Reading a Nanobody Interface Through Its Mutants

The target is a NIPSNAP family protein from Actinomycetes, possibly a single domain of it: MITCVVDYTIDAAKVAEFERFAQRWIELVNEHGGTHHGYFLPSEGASDKALALFSFPSLAAYEEYRQLFGVHPDFVAADKIRDDSGCVLRYERSFMRPLLPD

The starting nanobody, numbered sequentially along its chain, is: QVQLVESGGGLAQAGGSLRLSCAASGRTSSINGMAWFRQPPGKEREFVAAGILSNGKTYYADSVKGRFTISRDNAKNTVYLQMNSLKPEDTAVYYCAAFILDPGGTFDYTTYWGQGTQVTVSS

Here is the predicted structure of the unmutated complex.
Amino acid sequence: MITCVVDYTIDAAKVAEFERFAQRWIELVNEHGGTHHGYFLPSEGASDKALALFSFPSLAAYEEYRQLFGVHPDFVAADKIRDDSGCVLRYERSFMRPLLPD
Amino acid sequence: QVQLVESGGGLAQAGGSLRLSCAASGRTSSINGMAWFRQPPGKEREFVAAGILSNGKTYYADSVKGRFTISRDNAKNTVYLQMNSLKPEDTAVYYCAAFILDPGGTFDYTTYWGQGTQVTVSS
């Protein structure tokens, strides 16, 4: 199992739009072979940072999932939320080995 | 860079057929998927059909499922849209799109668009 950590810089004036984008992506990951662990939004501290964590059985499984980006209509519709609003300014991905509690 | 040229649009009668073509040139080896979108008069551009080049999976909007077929010729870097059982509601400008996965950019993919081809279906 491998966990993807997405570190977002968002437009702090557009958190509501980012939440709609995030909710759709939670559903998409869960529907397409992954397990989404949630989005974590600004509360105290930086007003423009968010995190998302999700897992796939392997990096090969993630690479197959990624083939849907830009092509599958549900993924295109989810990305339209981001693209129309400009809520995501940039992001970085890291792939990590999970160590989960028993 | 990818350039897309659509052809095959025109006038059709309801119940008729048309076949659209989209020829890709430039850095075509980087294309992950190709799609057709359409913009009906006075409406936003909407998804029609798409295909993933690496595995051949295809996706269709509900409104065209069973009537339209997306296909490709890899030797010619060309994608097709076979449109059967045409309806007046299919009248639109049809746009070809190509998607390249972005390994390290701000977004997961970049979209290239063609100029569009008009399809008109009379009743």
């Amino acid at each position: 199992m491998i966990t993807c950590v997405v570190d977002y810089t968002i437009d702090a004036a557009k958190v509501a739009e980012f939440e709609r984008f995030a909710q759709r992506w939670i559903e998409l990951v869960n529907e397409h072979g992954g397990t989404h662990h949630g989005y974590f939004l600004p509360s105290e501290g930086a007003s423009d940072k968010a995190l998302a964590l999700f897992s796939f059985p392997s990096l090969a499984a993630y690479e197959e999932y990624r083939q849907l980006f830009g092509v599958h209509p549900d993924f295109v519709a989810a990305d339209k939320i981001r693209d129309d609003s400009g809520c995501v300014l940039r992001y970085e991905r890291s792939f990590m080995r999970p160590l989960l509690p028993d | 860079q990818v350039q897309l040229v659509e052809s095959g649009g025109g006038l059709a009668q309801a119940g008729g057929s048309l076949r659209l073509s989209c020829a890709a040139s430039g850095r075509t080896s980087s294309i992950n998927g190709m799609a057709w979108f359409r913009q009906p008069p006075g409406k936003e551009r909407e998804f029609v059909a798409a295909g993933i080049l690496s595995n051949g999976k295809t996706y269709y909007a509900d409104s065209v499922k069973g009537r339209f077929t997306i296909s490709r010729d890899n030797a010619k870097n060309t994608v097709y849209l076979q449109m059967n059982s045409l309806k007046p509601e299919d009248t639109a400008v049809y746009y070809c799109a190509a998607f390249i996965l972005d390994p390290g950019g701000t977004f997961d993919y970049t979209t290239y668009w063609g100029q569009g081809t008009q399809v008109t279906v009379s009743s």

Every structure and binding effect described here is computed; none is measured.

Problem: The binder's Phe99, in CDR3, rests against the target's Gly70. In which direction does F99W shift affinity?

Solution: Downward; predicted affinity drops sharply, and the starting design remains the baseline. The mutant has no reliable placement on the target. Glycine lets a neighbour come right up to the backbone, so there may be no room for tryptophan's larger ring system.

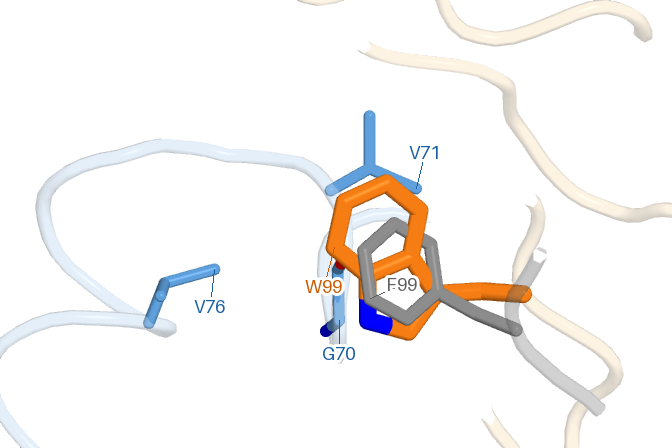
F99W is shown with the old side chain in grey, the new one in orange, and target Gly70, Val71 and Val76 in blue. The close-ups each come from a single predicted structure, whose polar contacts are dashed; only those that persist from model to model count as bonds in the text.

Problem: The binder's Tyr59, in CDR2, lies against Val71, His72 and Pro73 of a target loop. Does the Y59K mutant bind more tightly or more loosely than the baseline?

Solution: Far more loosely, by prediction. No convincing complex emerges. A flexible, charged lysine is probably a poor substitute for a broad ring on this largely nonpolar patch.

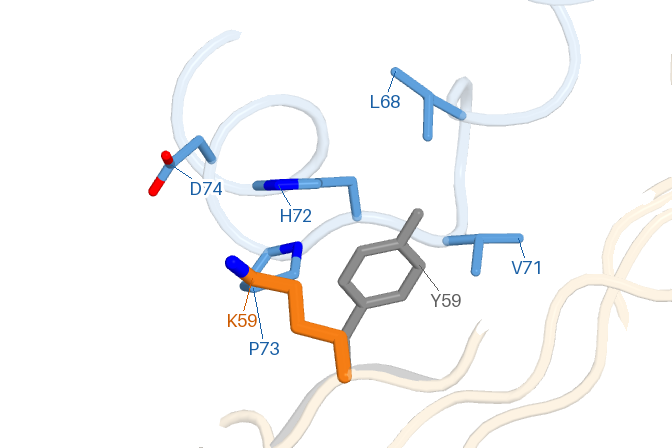
Y59K is laid onto the baseline pose beside target Leu68, Val71, His72, Pro73 and Asp74.

Problem: In the binder's CDR1, Asn32 hydrogen-bonds to the backbone of target Gln67, and Gly33 grazes target Val71. Binder Tyr59 covers the target loop. How would you characterise N32R, G33Y and Y59G together?

Solution: Severely impaired binding is predicted. The model cannot place this mutant with confidence. Added bulk in CDR1 and a missing ring in CDR2 could both contribute, but their effects cannot be separated here.

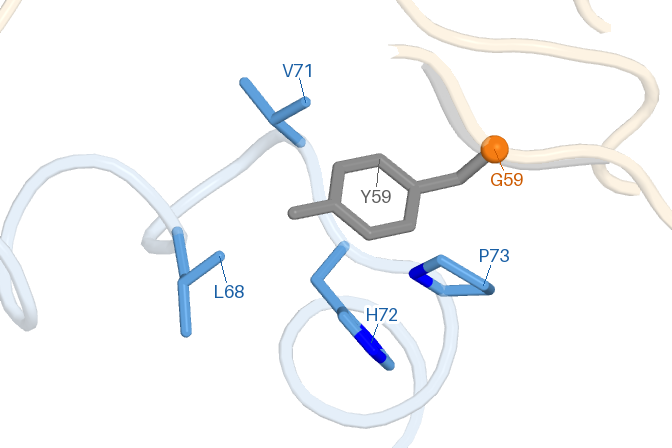
Y59G is laid onto the baseline pose near target Leu68, Val71, His72 and Pro73.

Problem: The binder's Asp108, in CDR3, touches target Phe69, hydrogen-bonds to Tyr91 and forms a salt bridge with Arg93. Binder Asp102 brushes target Arg66, while binder Tyr59 keeps its loop contacts. Is the binder improved by Y59R, D102W and D108I?

Solution: It appears not; modelled binding worsens greatly. The bound arrangement becomes uncertain. Giving up both an aromatic contact and a charge pair is a plausible cause, though no single mutation can be blamed.

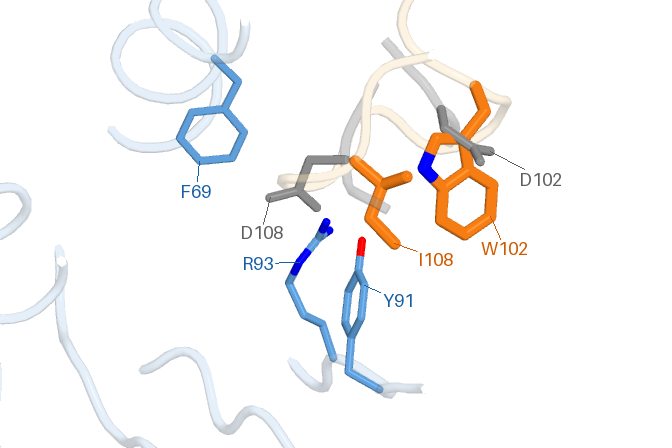
D108I and D102W are laid onto the baseline pose with target Phe69, Tyr91 and Arg93.

Problem: The binder's Gly105, in CDR3, has no consistent contact with the target. Does G105R favour binding or disfavour it?

Solution: Neither, the prediction suggests, so the mutation is not kept. Arginine finds no lasting partner either, which may explain the indifference, although binder Phe107 now settles against target Tyr91.

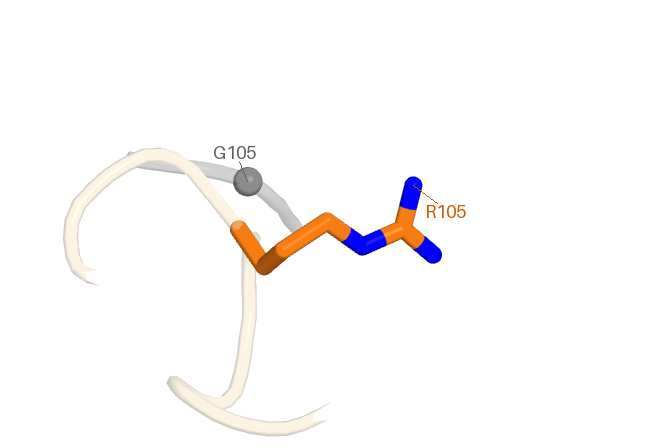
G105R is shown with no target residue near enough to draw.

Problem: Binder Asn32 bonds to the backbone of target Gln67, binder Ile52 in CDR2 touches target Gln67 and Val71, and binder Phe99 meets target Gly70. Which way do N32D, I52T and F99Y move affinity?

Solution: Downward; affinity is expected to fall a long way. There is no trustworthy complex to inspect. All three mutations add polarity, and burying polar groups without partners may be costly.

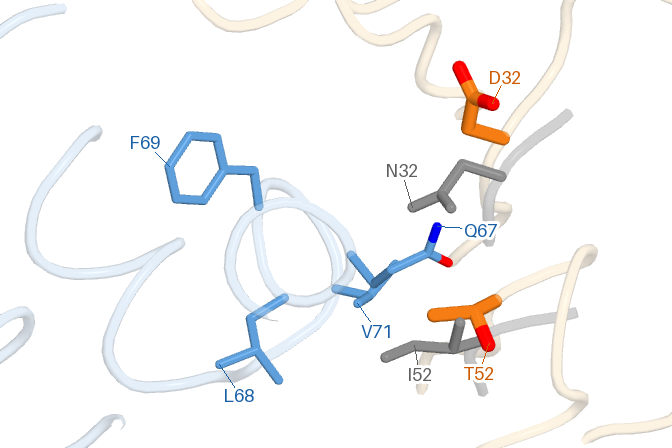
I52T and N32D appear with target Gln67, Leu68, Phe69 and Val71.

Problem: In the binder's CDR3, Gly104 and Gly105 have no regular target partners, and Phe107 only skims target Tyr91. Would you expect tighter or looser binding from G104S, G105P and F107E?

Solution: Tighter, in the model, and this mutant becomes the baseline. Binder Pro105 nestles against target Leu59, Tyr62 and Phe95. Backbone hydrogen bonds link binder Ser104 to target Arg66, and binder Glu107 to target Arg66 and Arg93. Binder Asp108 switches its salt bridge from target Arg93 to Arg82. Replacing two glycines may stiffen the loop in a useful shape, but the credit belongs to the three mutations as a set.

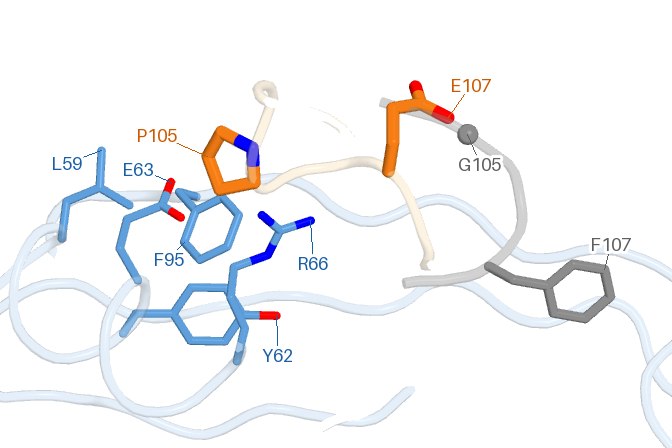
G105P and F107E are shown with target Leu59, Tyr62, Glu63, Arg66 and Phe95, the old binder laid onto the new pose.

Problem: Binder Ile52 touches target Gln67 and Val71, binder Asn55 just reaches that glutamine, and binder Phe99 now meets target Gly70 and Val71. What is the binding outcome of I52F, N55H and F99L?

Solution: Impaired binding is predicted. Binder Phe52 adds a contact with target Leu68, and binder Leu99 keeps the old partners. Binder His55 gains a hydrogen bond to target Gln67 as binder Ser54 loses its own. These contacts do not readily explain the decline.

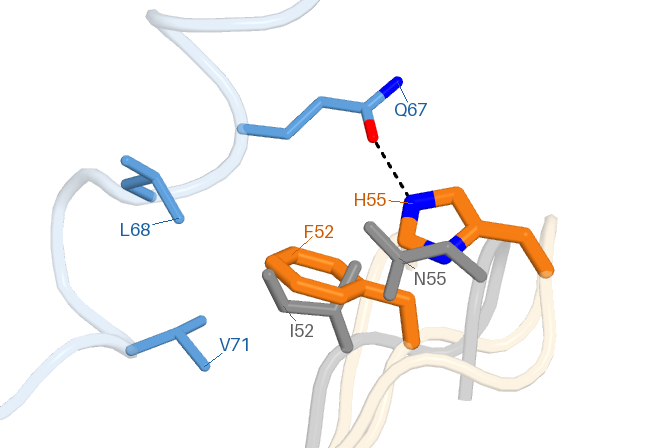
I52F and N55H appear beside target Gln67, Leu68 and Val71.

Problem: The binder's Thr111, late in CDR3, makes no sustained contact with the target. Does T111K improve the binder?

Solution: It appears so; computed binding improves, and T111K joins the baseline. The lysine has no steady partner either, but contacts shift along the loop. Binder Asp102 and Ser104 gain backbone hydrogen bonds with target Arg93, the serine giving up target Arg66. Binder Pro105 leaves target Leu59 and Tyr62 for Glu92. The benefit is probably indirect, arising from how CDR3 sits.

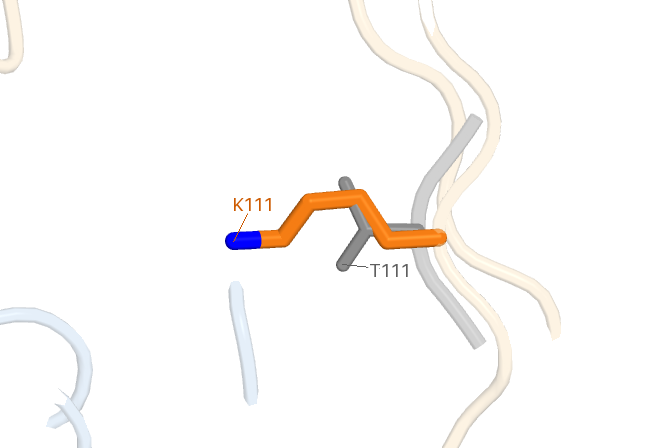
T111K is shown with no target residue within drawing distance.

Problem: The binder's Gly51, in CDR2, makes glancing contact with target Val71. Is G51L favourable or unfavourable for binding?

Solution: Neither, it seems; predicted binding is about the same, and glycine stays. Leucine makes no persistent target contact, perhaps because it points away from the interface, while binder Tyr59 picks up target Leu68.

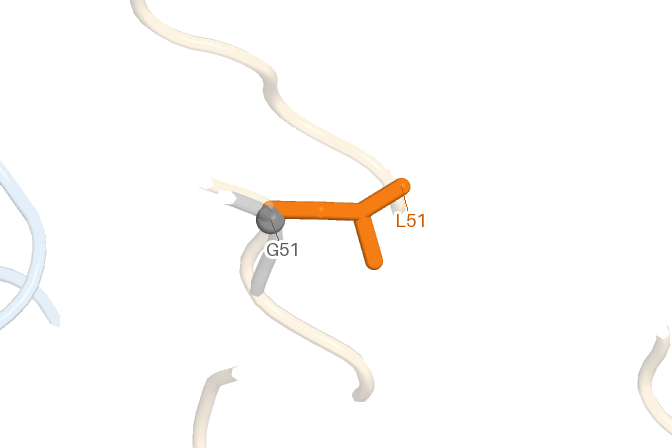
G51L is shown without target residues, none being close enough.

Problem: The binder's Ser104 shares a backbone hydrogen bond with target Arg93. In which direction does S104P shift affinity?

Solution: Downward; modelled affinity drops. Binder Pro104 has no stable contact, and binder Asp102 also loses its bond to target Arg93. Binder Thr106 gains one there, but binder Glu107 comes near the similarly charged target Glu63. Proline restricts the backbone and lacks an amide hydrogen, so a second one in a row may distort the loop.

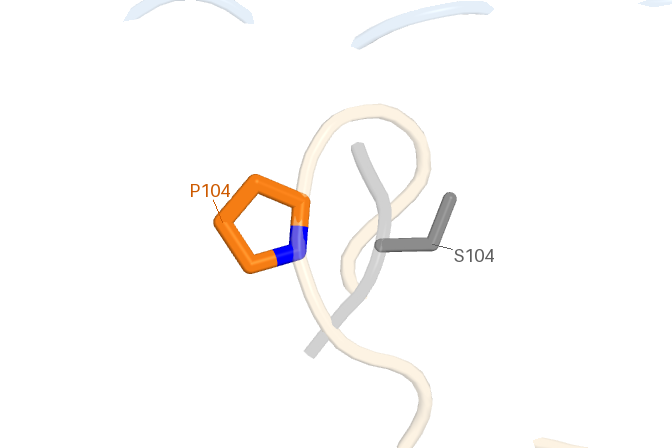
S104P is shown with no target residue close enough to include.

Problem: Binder Tyr59 still spans target Val71, His72 and Pro73. With Y59G alone, is binding tighter or looser than the baseline's?

Solution: Much looser, according to the prediction. Glycine scarcely reaches target Pro73, binder Asn32 loses its bond to target Gln67, and binder Asp102 and Ser104 lose theirs to target Arg93. Together with Y59K, this suggests that the tyrosine helps seat the whole nanobody.

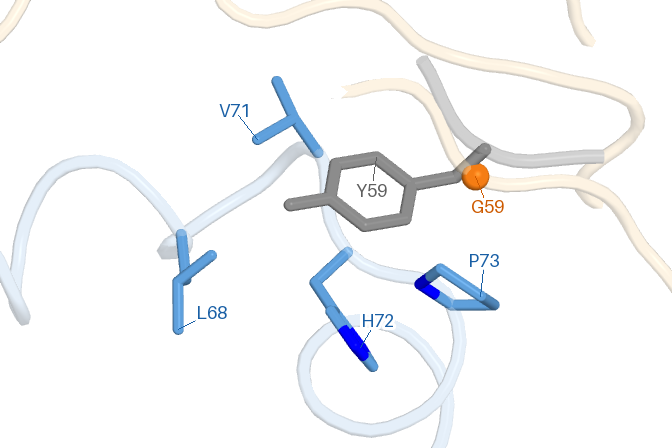
Y59G appears with target Leu68, Val71, His72 and Pro73.

Problem: The binder's Tyr109, in CDR3, leans on target Phe69 and Gly70 and hydrogen-bonds to Asp79 in a target helix. How would you characterise the effect of Y109N?

Solution: Greatly impaired binding is expected. Asparagine bonds to target Arg66 instead, and the tyrosine's contacts are gone. The short amide presumably cannot both cover the loop and reach the aspartate, as a ring tipped with a hydroxyl can.

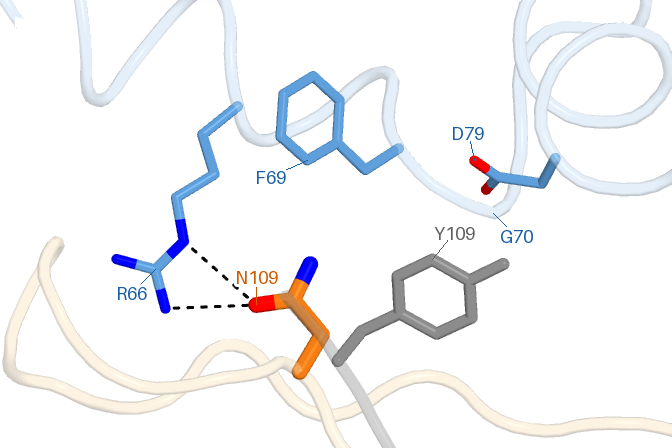
Y109N is shown among target Arg66, Phe69, Gly70 and Asp79.

Problem: The binder's Leu101, in CDR3, lies along Arg66 and Gln67 of a target helix. Is the binder improved by L101A?

Solution: It appears not; predicted binding is far worse. The mutant finds no dependable docking position. Arginine and glutamine have nonpolar stems beneath their polar tips, and alanine is probably too short to cover them.

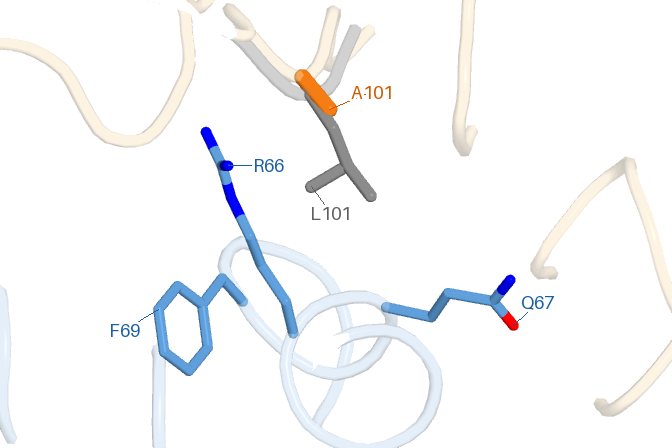
L101A appears near target Arg66, Gln67 and Phe69.

Problem: In the current baseline, binder Asp108 again pairs with target Arg93. It also touches target Phe69 and Tyr91, hydrogen-bonds to that tyrosine, and has backbone bonds with target Arg66 and Tyr91. Does D108L favour binding or disfavour it?

Solution: It disfavours it, in the model. Leucine fits against target Phe69, Tyr91 and Arg93 and keeps the backbone bond to Tyr91, but the salt bridge and other hydrogen bonds disappear. Nonpolar contact apparently repays only part of that loss.

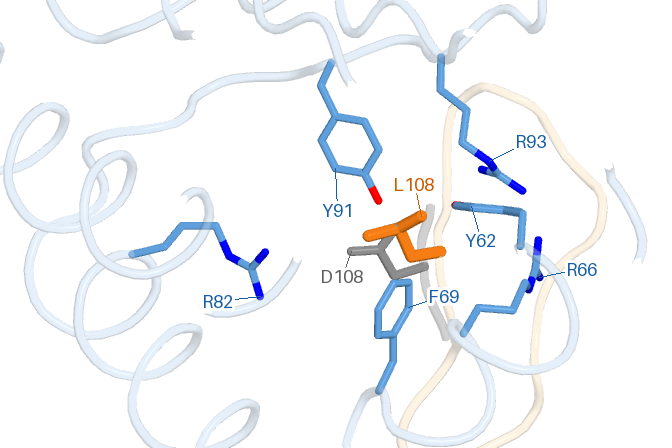
D108L is shown with target Tyr62, Arg66, Phe69, Arg82, Tyr91 and Arg93.

Problem: Take the same binder Asp108, with its salt bridge and hydrogen bonds. Which way does D108K move affinity?

Solution: Downward; predicted affinity falls steeply. Lysine only brushes target Tyr91, and binder Asn32 and Ser54 lose their bonds to target Gln67. The nearby target arginines likely repel it, which fits the order at this position: negative is best, neutral worse and positive worst.

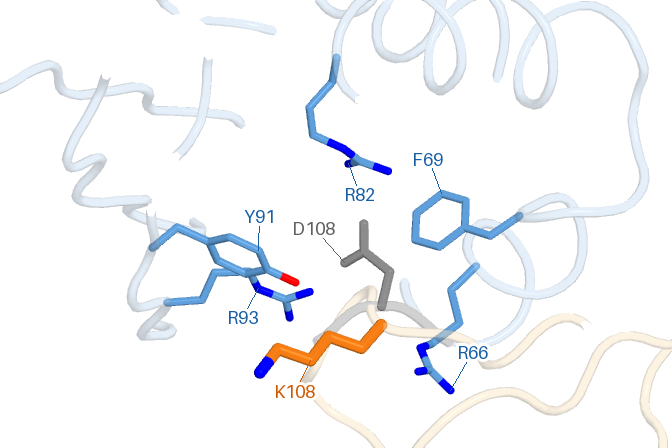
D108K is shown with target Arg66, Phe69, Arg82, Tyr91 and Arg93.

Problem: Binder Ala50, in CDR2, touches target Val71, binder Thr106 rests on target Glu92, and binder Glu107 has a backbone bond with target Arg93. Do A50L, T106L and E107M make binding tighter or looser?

Solution: Far looser, as computed. No credible bound structure results. Leucine might crowd the space that alanine fills, or the more hydrophobic CDR3 might suit the charged target strand poorly; this mutant cannot tell us which.

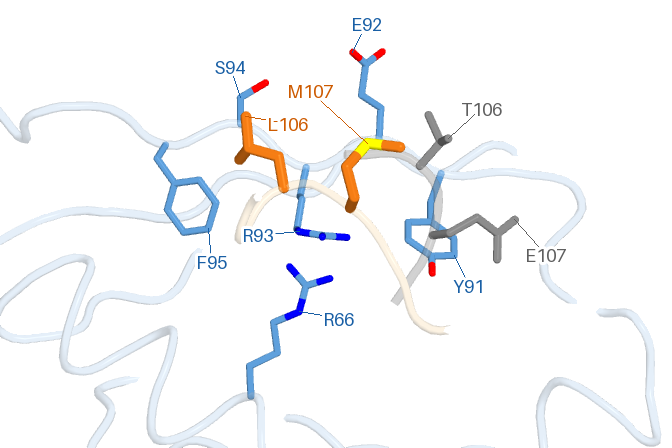
T106L and E107M are laid onto the baseline pose with target Arg66, Tyr91, Glu92, Arg93, Ser94 and Phe95.

Problem: The binder's Phe99 sits against target Gly70 and Val71. What is the binding outcome of F99I?

Solution: Greatly improved binding is predicted, and the mutation is kept. Isoleucine touches the same target residues, so the contacts alone do not explain the gain. A compact side chain that branches near the backbone may fit more comfortably, consistent with tryptophan's poor showing. Leucine and tyrosine appear here only alongside other mutations, so neither offers a clean comparison.

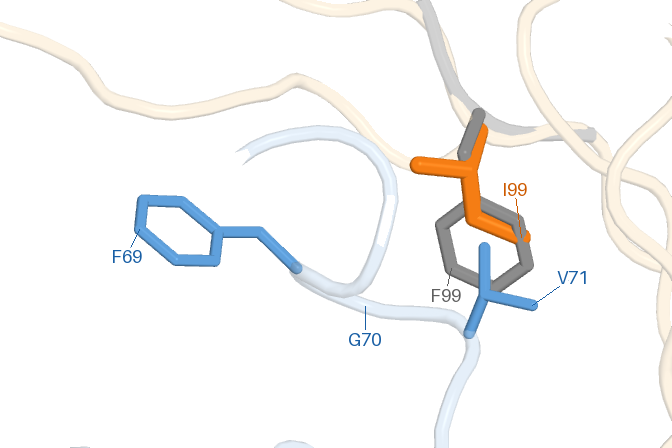
F99I appears beside target Phe69, Gly70 and Val71.

The best design carries F99I, G104S, G105P, F107E and T111K. Its interface is modelled with confidence, and it is predicted to bind far better than the starting nanobody: QVQLVESGGGLAQAGGSLRLSCAASGRTSSINGMAWFRQPPGKEREFVAAGILSNGKTYYADSVKGRFTISRDNAKNTVYLQMNSLKPEDTAVYYCAAIILDPSPTEDYTKYWGQGTQVTVSS

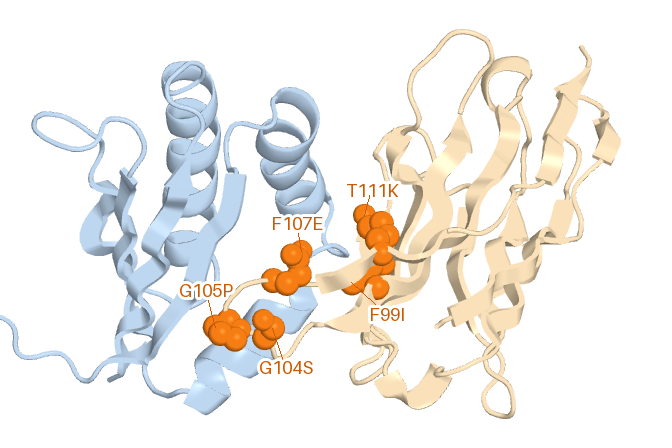
The final complex has the target in pale blue and the binder in pale orange, with side chains that differ from the start as orange spheres.

What, then, does this target want? Over the target loop from Phe69 to His72 and the adjoining Pro73, the predictions favour closely fitted, mostly nonpolar side chains: the binder's aromatic Tyr59, its compact Ile99, and its Tyr109, which also bonds to target Asp79. Binder Leu101 supplies the length to cover target Arg66 and Gln67. The binder's framework residues Phe37, Phe47 and Glu44 meet target Val76, Pro73 and Lys80 respectively, though their importance is untested.

Along the target strand from Tyr91 to Arg93, the predictions favour a negative charge at binder position 108 and a CDR3 that combines Ser104, Pro105 and Glu107, with Lys111 apparently helping indirectly. On the binder, they argue against shrinking positions 59, 101 or 109, and against tryptophan at 99, proline at 104, leucine at 108, and lysine at 59 or 108.